Mutating a nanobody against the GpW protein

The starting design is a 117-residue nanobody (VHH), modelled against the helix near the N-terminus of its target, the GpW protein. All structures and binding outcomes here are computer predictions, not measurements.

Target sequence: MDPTVLAWALAQPAGTRAAVLAAAFTGGTTRVTFDGRTVEYRSLDELGRALSVLHTAENAAARRPSVTFASFSREGSR

Starting binder sequence: QVQLVESGGGLVQAGDSLRLSCAASGRTSSLRFMGWFRQAPGKERERVASIWSDGGSTDYADSVKGRFTISRDNAKRTLYLQMNTLKPEDTAVYYCAAIDRSNNVYWGQGTQVTVSS

Residues are numbered sequentially along each chain, not by an antibody scheme. The binder's framework covers the beginning of the helix. Its E44 hydrogen bonds to the backbone of target M1, its R45 rests against target P3, and its W107 touches target P3 and A7 while hydrogen bonding to T4. Binder F37 lies across target L6, A7 and L10, and binder R47 also meets that leucine.

The binding loops extend this surface. In CDR1, F33 covers target L10 and A11, while R32 touches target A11 and hydrogen bonds to its backbone. In CDR3, I99 sits against target A7 and A11, V105 meets target T4 and W8, and N103 touches target W8 and hydrogen bonds to target Q12. Each step mutates the best design so far, called the parent, and is compared with it.

Step 1. The prediction for N103->Y is a large loss in affinity. In the parent, this CDR3 asparagine lies against target W8 and offers its compact amide to target Q12. Tyrosine can also hydrogen bond, but its hydroxyl sits at the far end of a ring, which may be too long for the space. The mutant has no reliable pose in which to check this, and the parent stays.

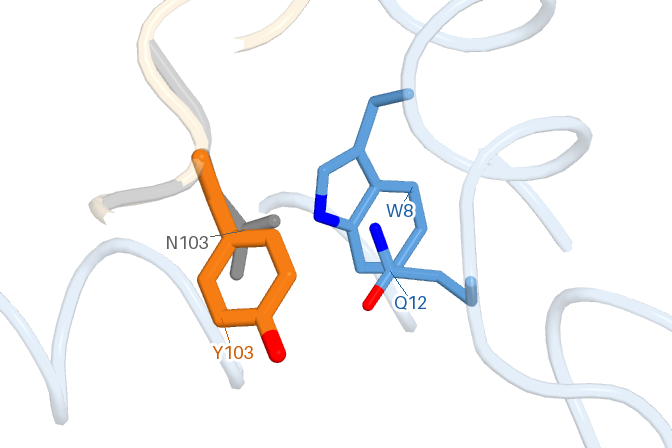
Binder N103->Y is overlaid near target W8 and Q12, with the old side chain gray, the new one orange and target residues blue. Only one of the repeated predictions is pictured each time, with dashes for its possible hydrogen bonds; some don't hold up in repeat predictions, and the text doesn't count them.

Step 2. F33->V is predicted to make the binder far inferior to the parent. The CDR1 phenylalanine covers target L10 and A11, a nonpolar patch near the end of the helix. Valine is hydrophobic too, but probably too short to span both residues. The mutant cannot be placed with confidence, and F33 is kept.

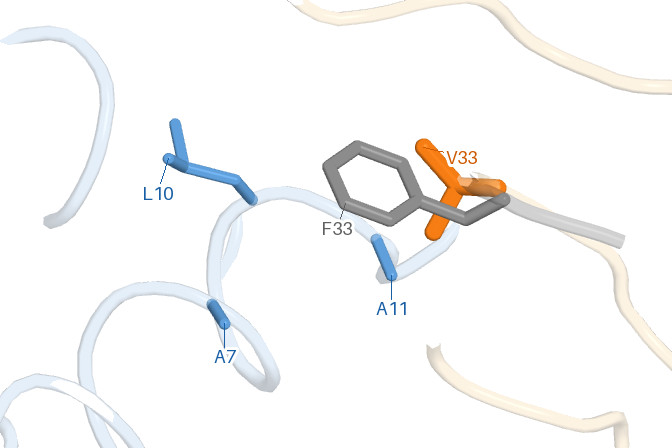
Binder F33->V is overlaid beside target A7, L10 and A11.

Step 3. For R32->P, computed binding is greatly weakened. The parent's arginine touches target A11 and hydrogen bonds to its backbone. Proline has neither the reach nor a hydrogen bond donor, and it could also distort CDR1 next to binder F33. With no dependable pose these remain inferences, and the mutation is dropped.

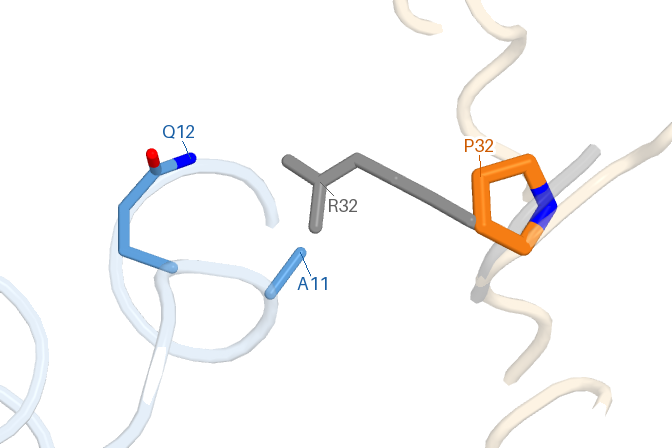
Binder R32->P is overlaid near target A11 and Q12.

Step 4. If G56->N is applied, predicted binding goes up. Neither residue makes a steady contact with the target from this CDR2 position, so contacts do not explain the gain. Replacing a flexible glycine might influence the shape of the loop. The N56 design becomes the parent.

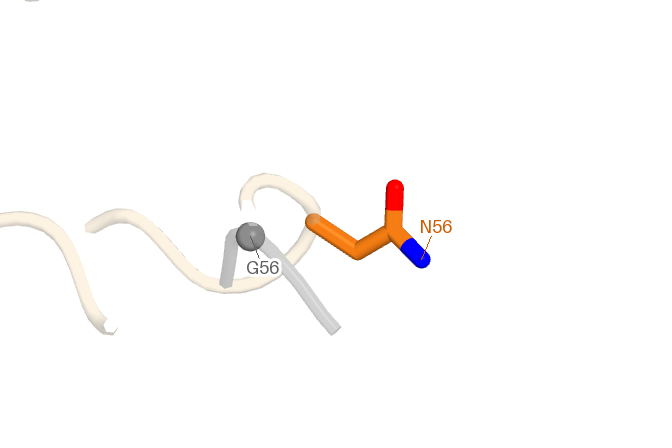
Binder G56->N is shown with no target residue near enough to draw.

Step 5. Modelled affinity improves after S57->N and I99->V together. Binder position 57, in CDR2, has no lasting target contact before or after. In CDR3, valine keeps the isoleucine's contacts with target A7 and A11 using one less carbon. Elsewhere, binder R47 gains contact with target T26, and binder W52 gains a hydrogen bond to the backbone of target L10. Binder F37 loses target L10, and binder W107 loses target A7. The smaller side chain may let the helix settle differently, but neither mutation can be credited alone. Both are carried forward.

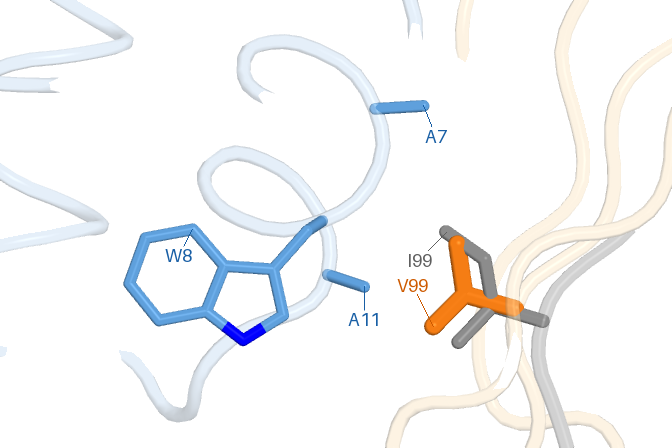
Binder I99->V is shown with target A7, W8 and A11.

Step 6. With F33->R and V99->F, the binder is expected to bind much less tightly. In the parent, both residues meet target A11, with F33 also covering target L10 and V99 target A7. The pair brings a charge to a nonpolar patch and a bulky ring to a space held by valine. Either could be responsible, and no trustworthy pose emerges. Both are discarded.

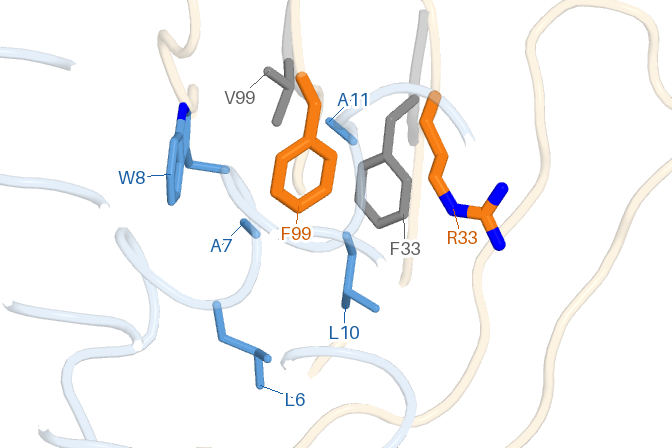
Binder F33->R and V99->F are overlaid beside target L6, A7, W8, L10 and A11.

Step 7. R32->Y reads as a large predicted loss in affinity. In this parent, the arginine touches target A11 and hydrogen bonds both to that residue's backbone and to target Q12. A rigid phenol probably cannot follow the end of the helix as a flexible arginine does. The mutant's placement is uncertain, and R32 stays.

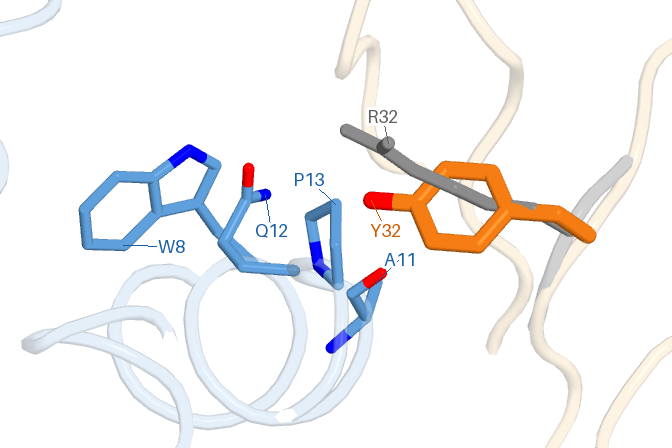
Binder R32->Y is overlaid near target W8, A11, Q12 and P13.

Step 8. In modelled binding, V105->L leaves the design far behind the parent. The CDR3 valine fits against target T4 and W8, one helical turn apart. Leucine is also nonpolar, but it is longer and branches farther from the backbone, which suggests a problem of shape. No reliable pose is available to confirm this, and valine is retained.

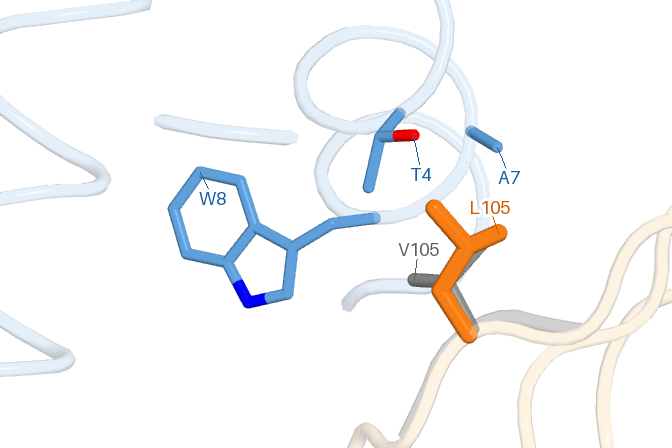
Binder V105->L is overlaid beside target T4, A7 and W8.

Step 9. For F33->L, the prediction is sharply weakened binding. Leucine comes closer to phenylalanine in size than valine does, yet it too leaves the binder without a well-defined pose. The patch formed by target L10 and A11 appears to need a broad, flat ring as well as hydrophobicity. The parent is unchanged.

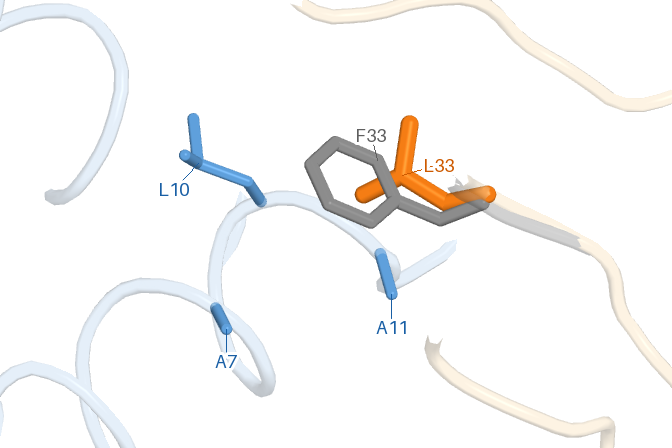
Binder F33->L is overlaid next to target A7, L10 and A11.

Step 10. If F33->E is applied, computed binding falls steeply. Glutamate removes the ring from target L10 and A11 and substitutes a carboxylate, which is costly to bury against nonpolar side chains. The mutant cannot be positioned reliably. Since uncharged replacements also fare badly, losing the ring may be explanation enough. F33 remains.

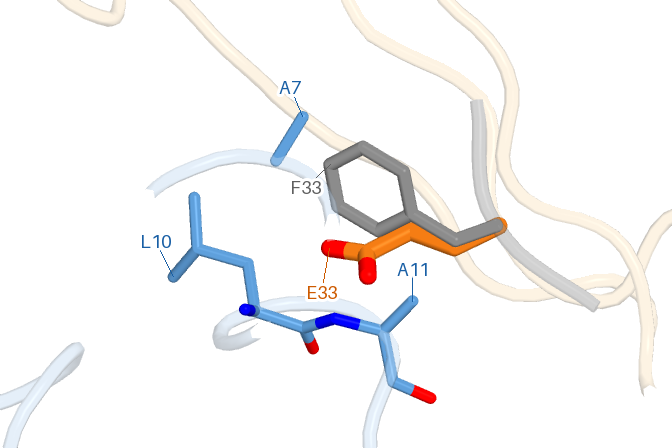
Binder F33->E is overlaid near target A7, L10 and A11.

Step 11. Predicted affinity improves after N56->R. The asparagine has no steady target contact, whereas arginine hydrogen bonds to the backbone of target Q12 and lies against target A14. Its length apparently lets CDR2 reach the loop beyond the helix, where an exposed backbone carbonyl would suit a guanidinium donor. The R56 design becomes the parent.

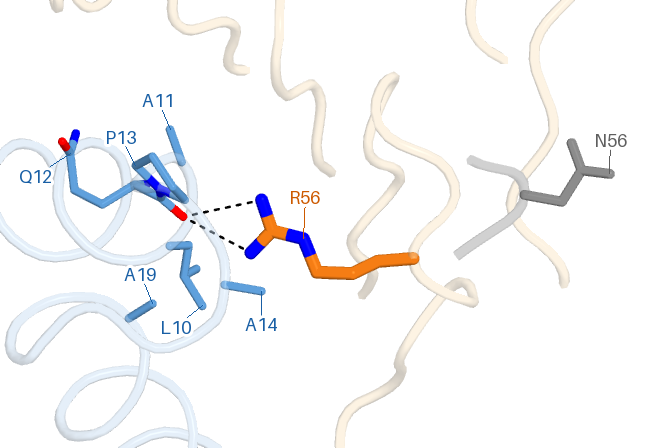
Binder N56->R is overlaid among target L10, A11, Q12, P13, A14 and A19.

Step 12. With N103->F, the binder is expected to hold the target far less tightly. Phenylalanine could in principle stack on target W8, but it cannot replace the asparagine's hydrogen bond to target Q12, and no convincing pose results. Because tyrosine fares similarly despite its hydroxyl, ring bulk is a plausible shared cause. N103 is kept.

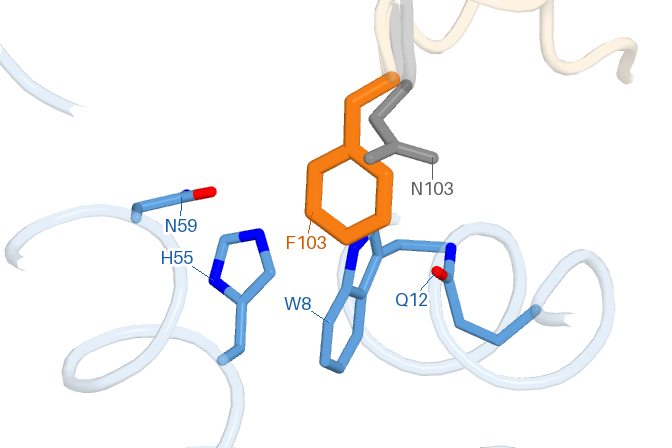
Binder N103->F is overlaid near target W8, Q12, H55 and N59.

Step 13. The forecast for W52->I is a large loss in affinity. This CDR2 tryptophan hydrogen bonds to the backbone of target L10. Isoleucine lacks the indole NH and only grazes that residue. Binder R56 also loses its bond to the backbone of target Q12, suggesting that the tryptophan helps position it. The parent stands.

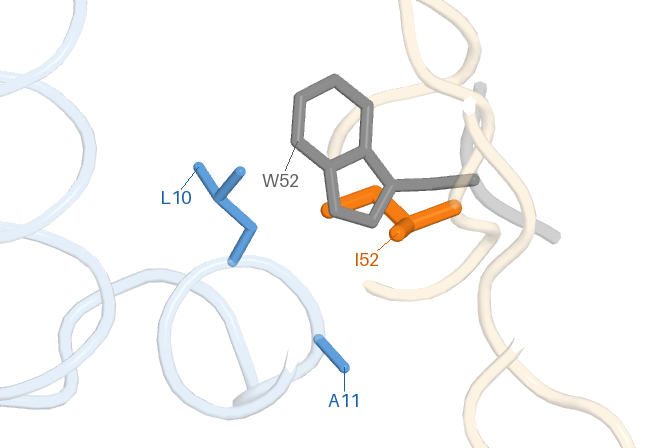
Binder W52->I is shown with target L10 and A11.

Step 14. R32->F is predicted to give a much poorer binder than the parent. Here the arginine only rests against target A11, so a lost hydrogen bond to the target does not explain the result, and the mutant has no dependable pose. Taken with proline and tyrosine, it suggests that this position needs arginine's flexibility or charge. The mutation is dropped.

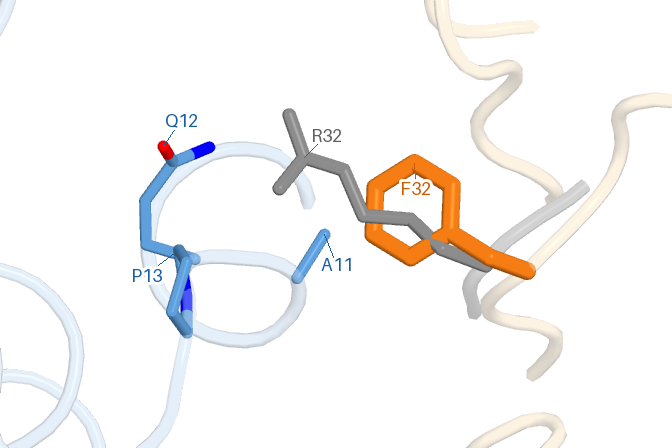
Binder R32->F is overlaid beside target A11, Q12 and P13.

Step 15. For W52->N, modelled binding is severely weakened. Asparagine can donate a hydrogen bond, but it loses the one to the backbone of target L10 and makes no steady target contact. The binder shifts, and its R56 loses both target Q12 and A14. As with isoleucine, the likely lesson is that the indole supplies reach and a donor together. W52 is retained.

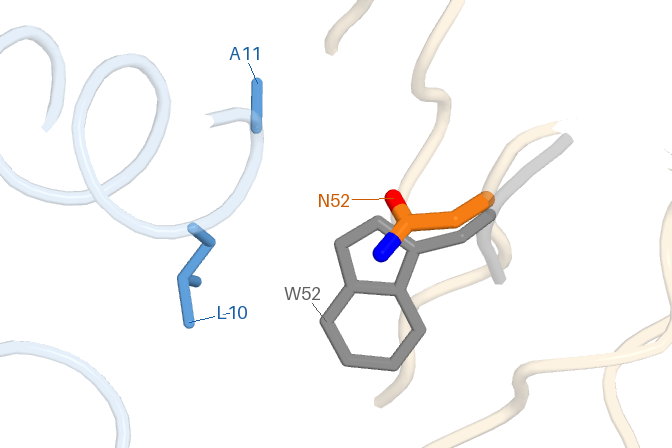
Binder W52->N is shown beside target L10 and A11.

Step 16. If S50->T and R56->M are applied together in CDR2, predicted binding goes down. Serine just brushes target L10, and threonine makes no steady contact. Methionine, which is long but has no side-chain donor, keeps neither the arginine's bond to the backbone of target Q12 nor its contact with target A14. Binder F37 regains target L10, but binder W52 loses its hydrogen bond and binder V99 loses target A7. Removing the arginine is a plausible cause, though the two mutations are not separated. Neither is kept.

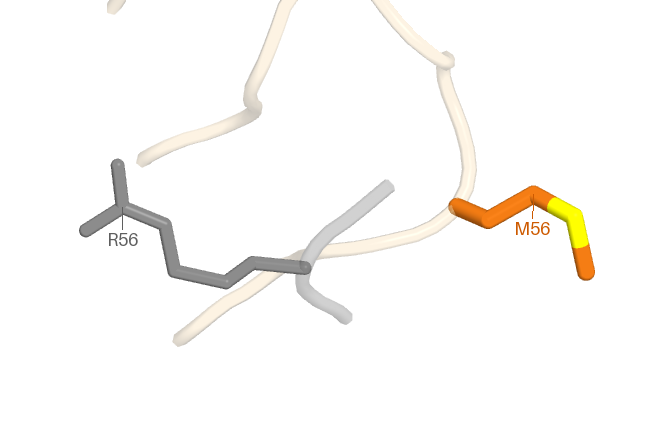
Binder R56->M is overlaid with no target residue close enough to draw.

Step 17. Computed affinity is greatly reduced after N103->H. Histidine still touches target W8 and hydrogen bonds to target Q12, as asparagine does, so the contacts do not account for the loss. All three replacements tried here carry rings, and a small amide may simply fit with less strain. The parent is kept.

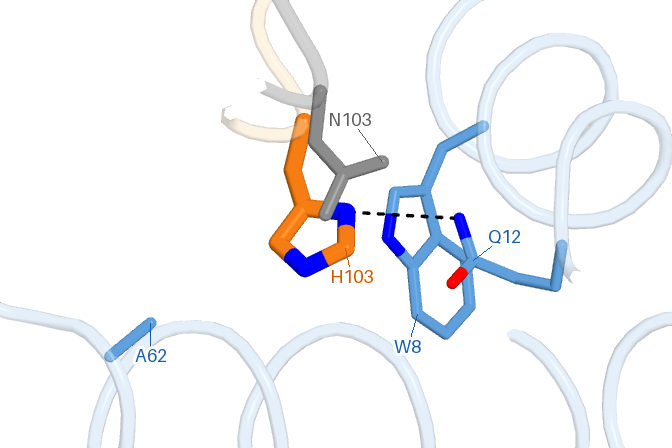
Binder N103->H is shown with target W8, Q12 and A62.

The best design overall comes from step 11 and differs from the start by G56->R, S57->N and I99->V. Its interface is modelled with confidence, and it is predicted to bind far better than the starting design.

Final binder sequence: QVQLVESGGGLVQAGDSLRLSCAASGRTSSLRFMGWFRQAPGKERERVASIWSDGRNTDYADSVKGRFTISRDNAKRTLYLQMNTLKPEDTAVYYCAAVDRSNNVYWGQGTQVTVSS

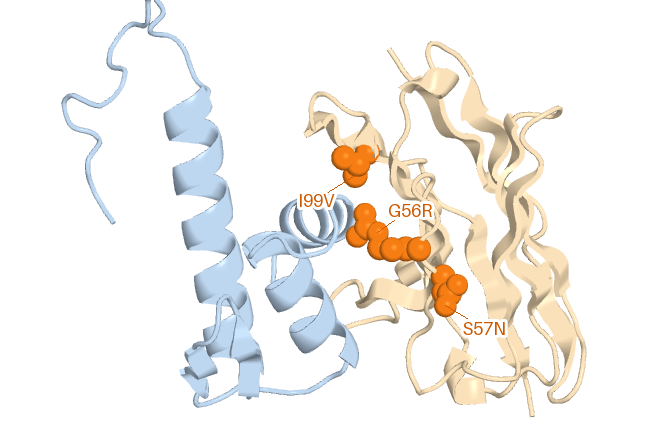
The whole final complex shows the target in pale blue and the binder in pale orange, with side chains that differ from the start as orange spheres.

The predictions favor a binder that fits closely over the largely nonpolar helix surface of target A7, W8, L10 and A11. On the binder, this means a phenylalanine ring at 33, a compact valine at 105 and a small aliphatic residue at 99, where valine is favored in combination with N57. The binder's framework residues F37, E44, R45, R47 and W107 complete the interface, with R47 also hydrogen bonding to target T26, although no alternatives are tested at these positions.

Where the helix gives way to a loop, the predictions favor hydrogen bonding side chains of suitable reach: binder W52 for the backbone of target L10, binder R56 for the backbone of target Q12, and binder N103 beside target W8 and Q12. They also favor keeping the flexible binder R32 against target A11. The binder changes they count against are rings at 32 or 103, smaller or charged residues at 33, leucine at 105, and shorter substitutes for the tryptophan at 52.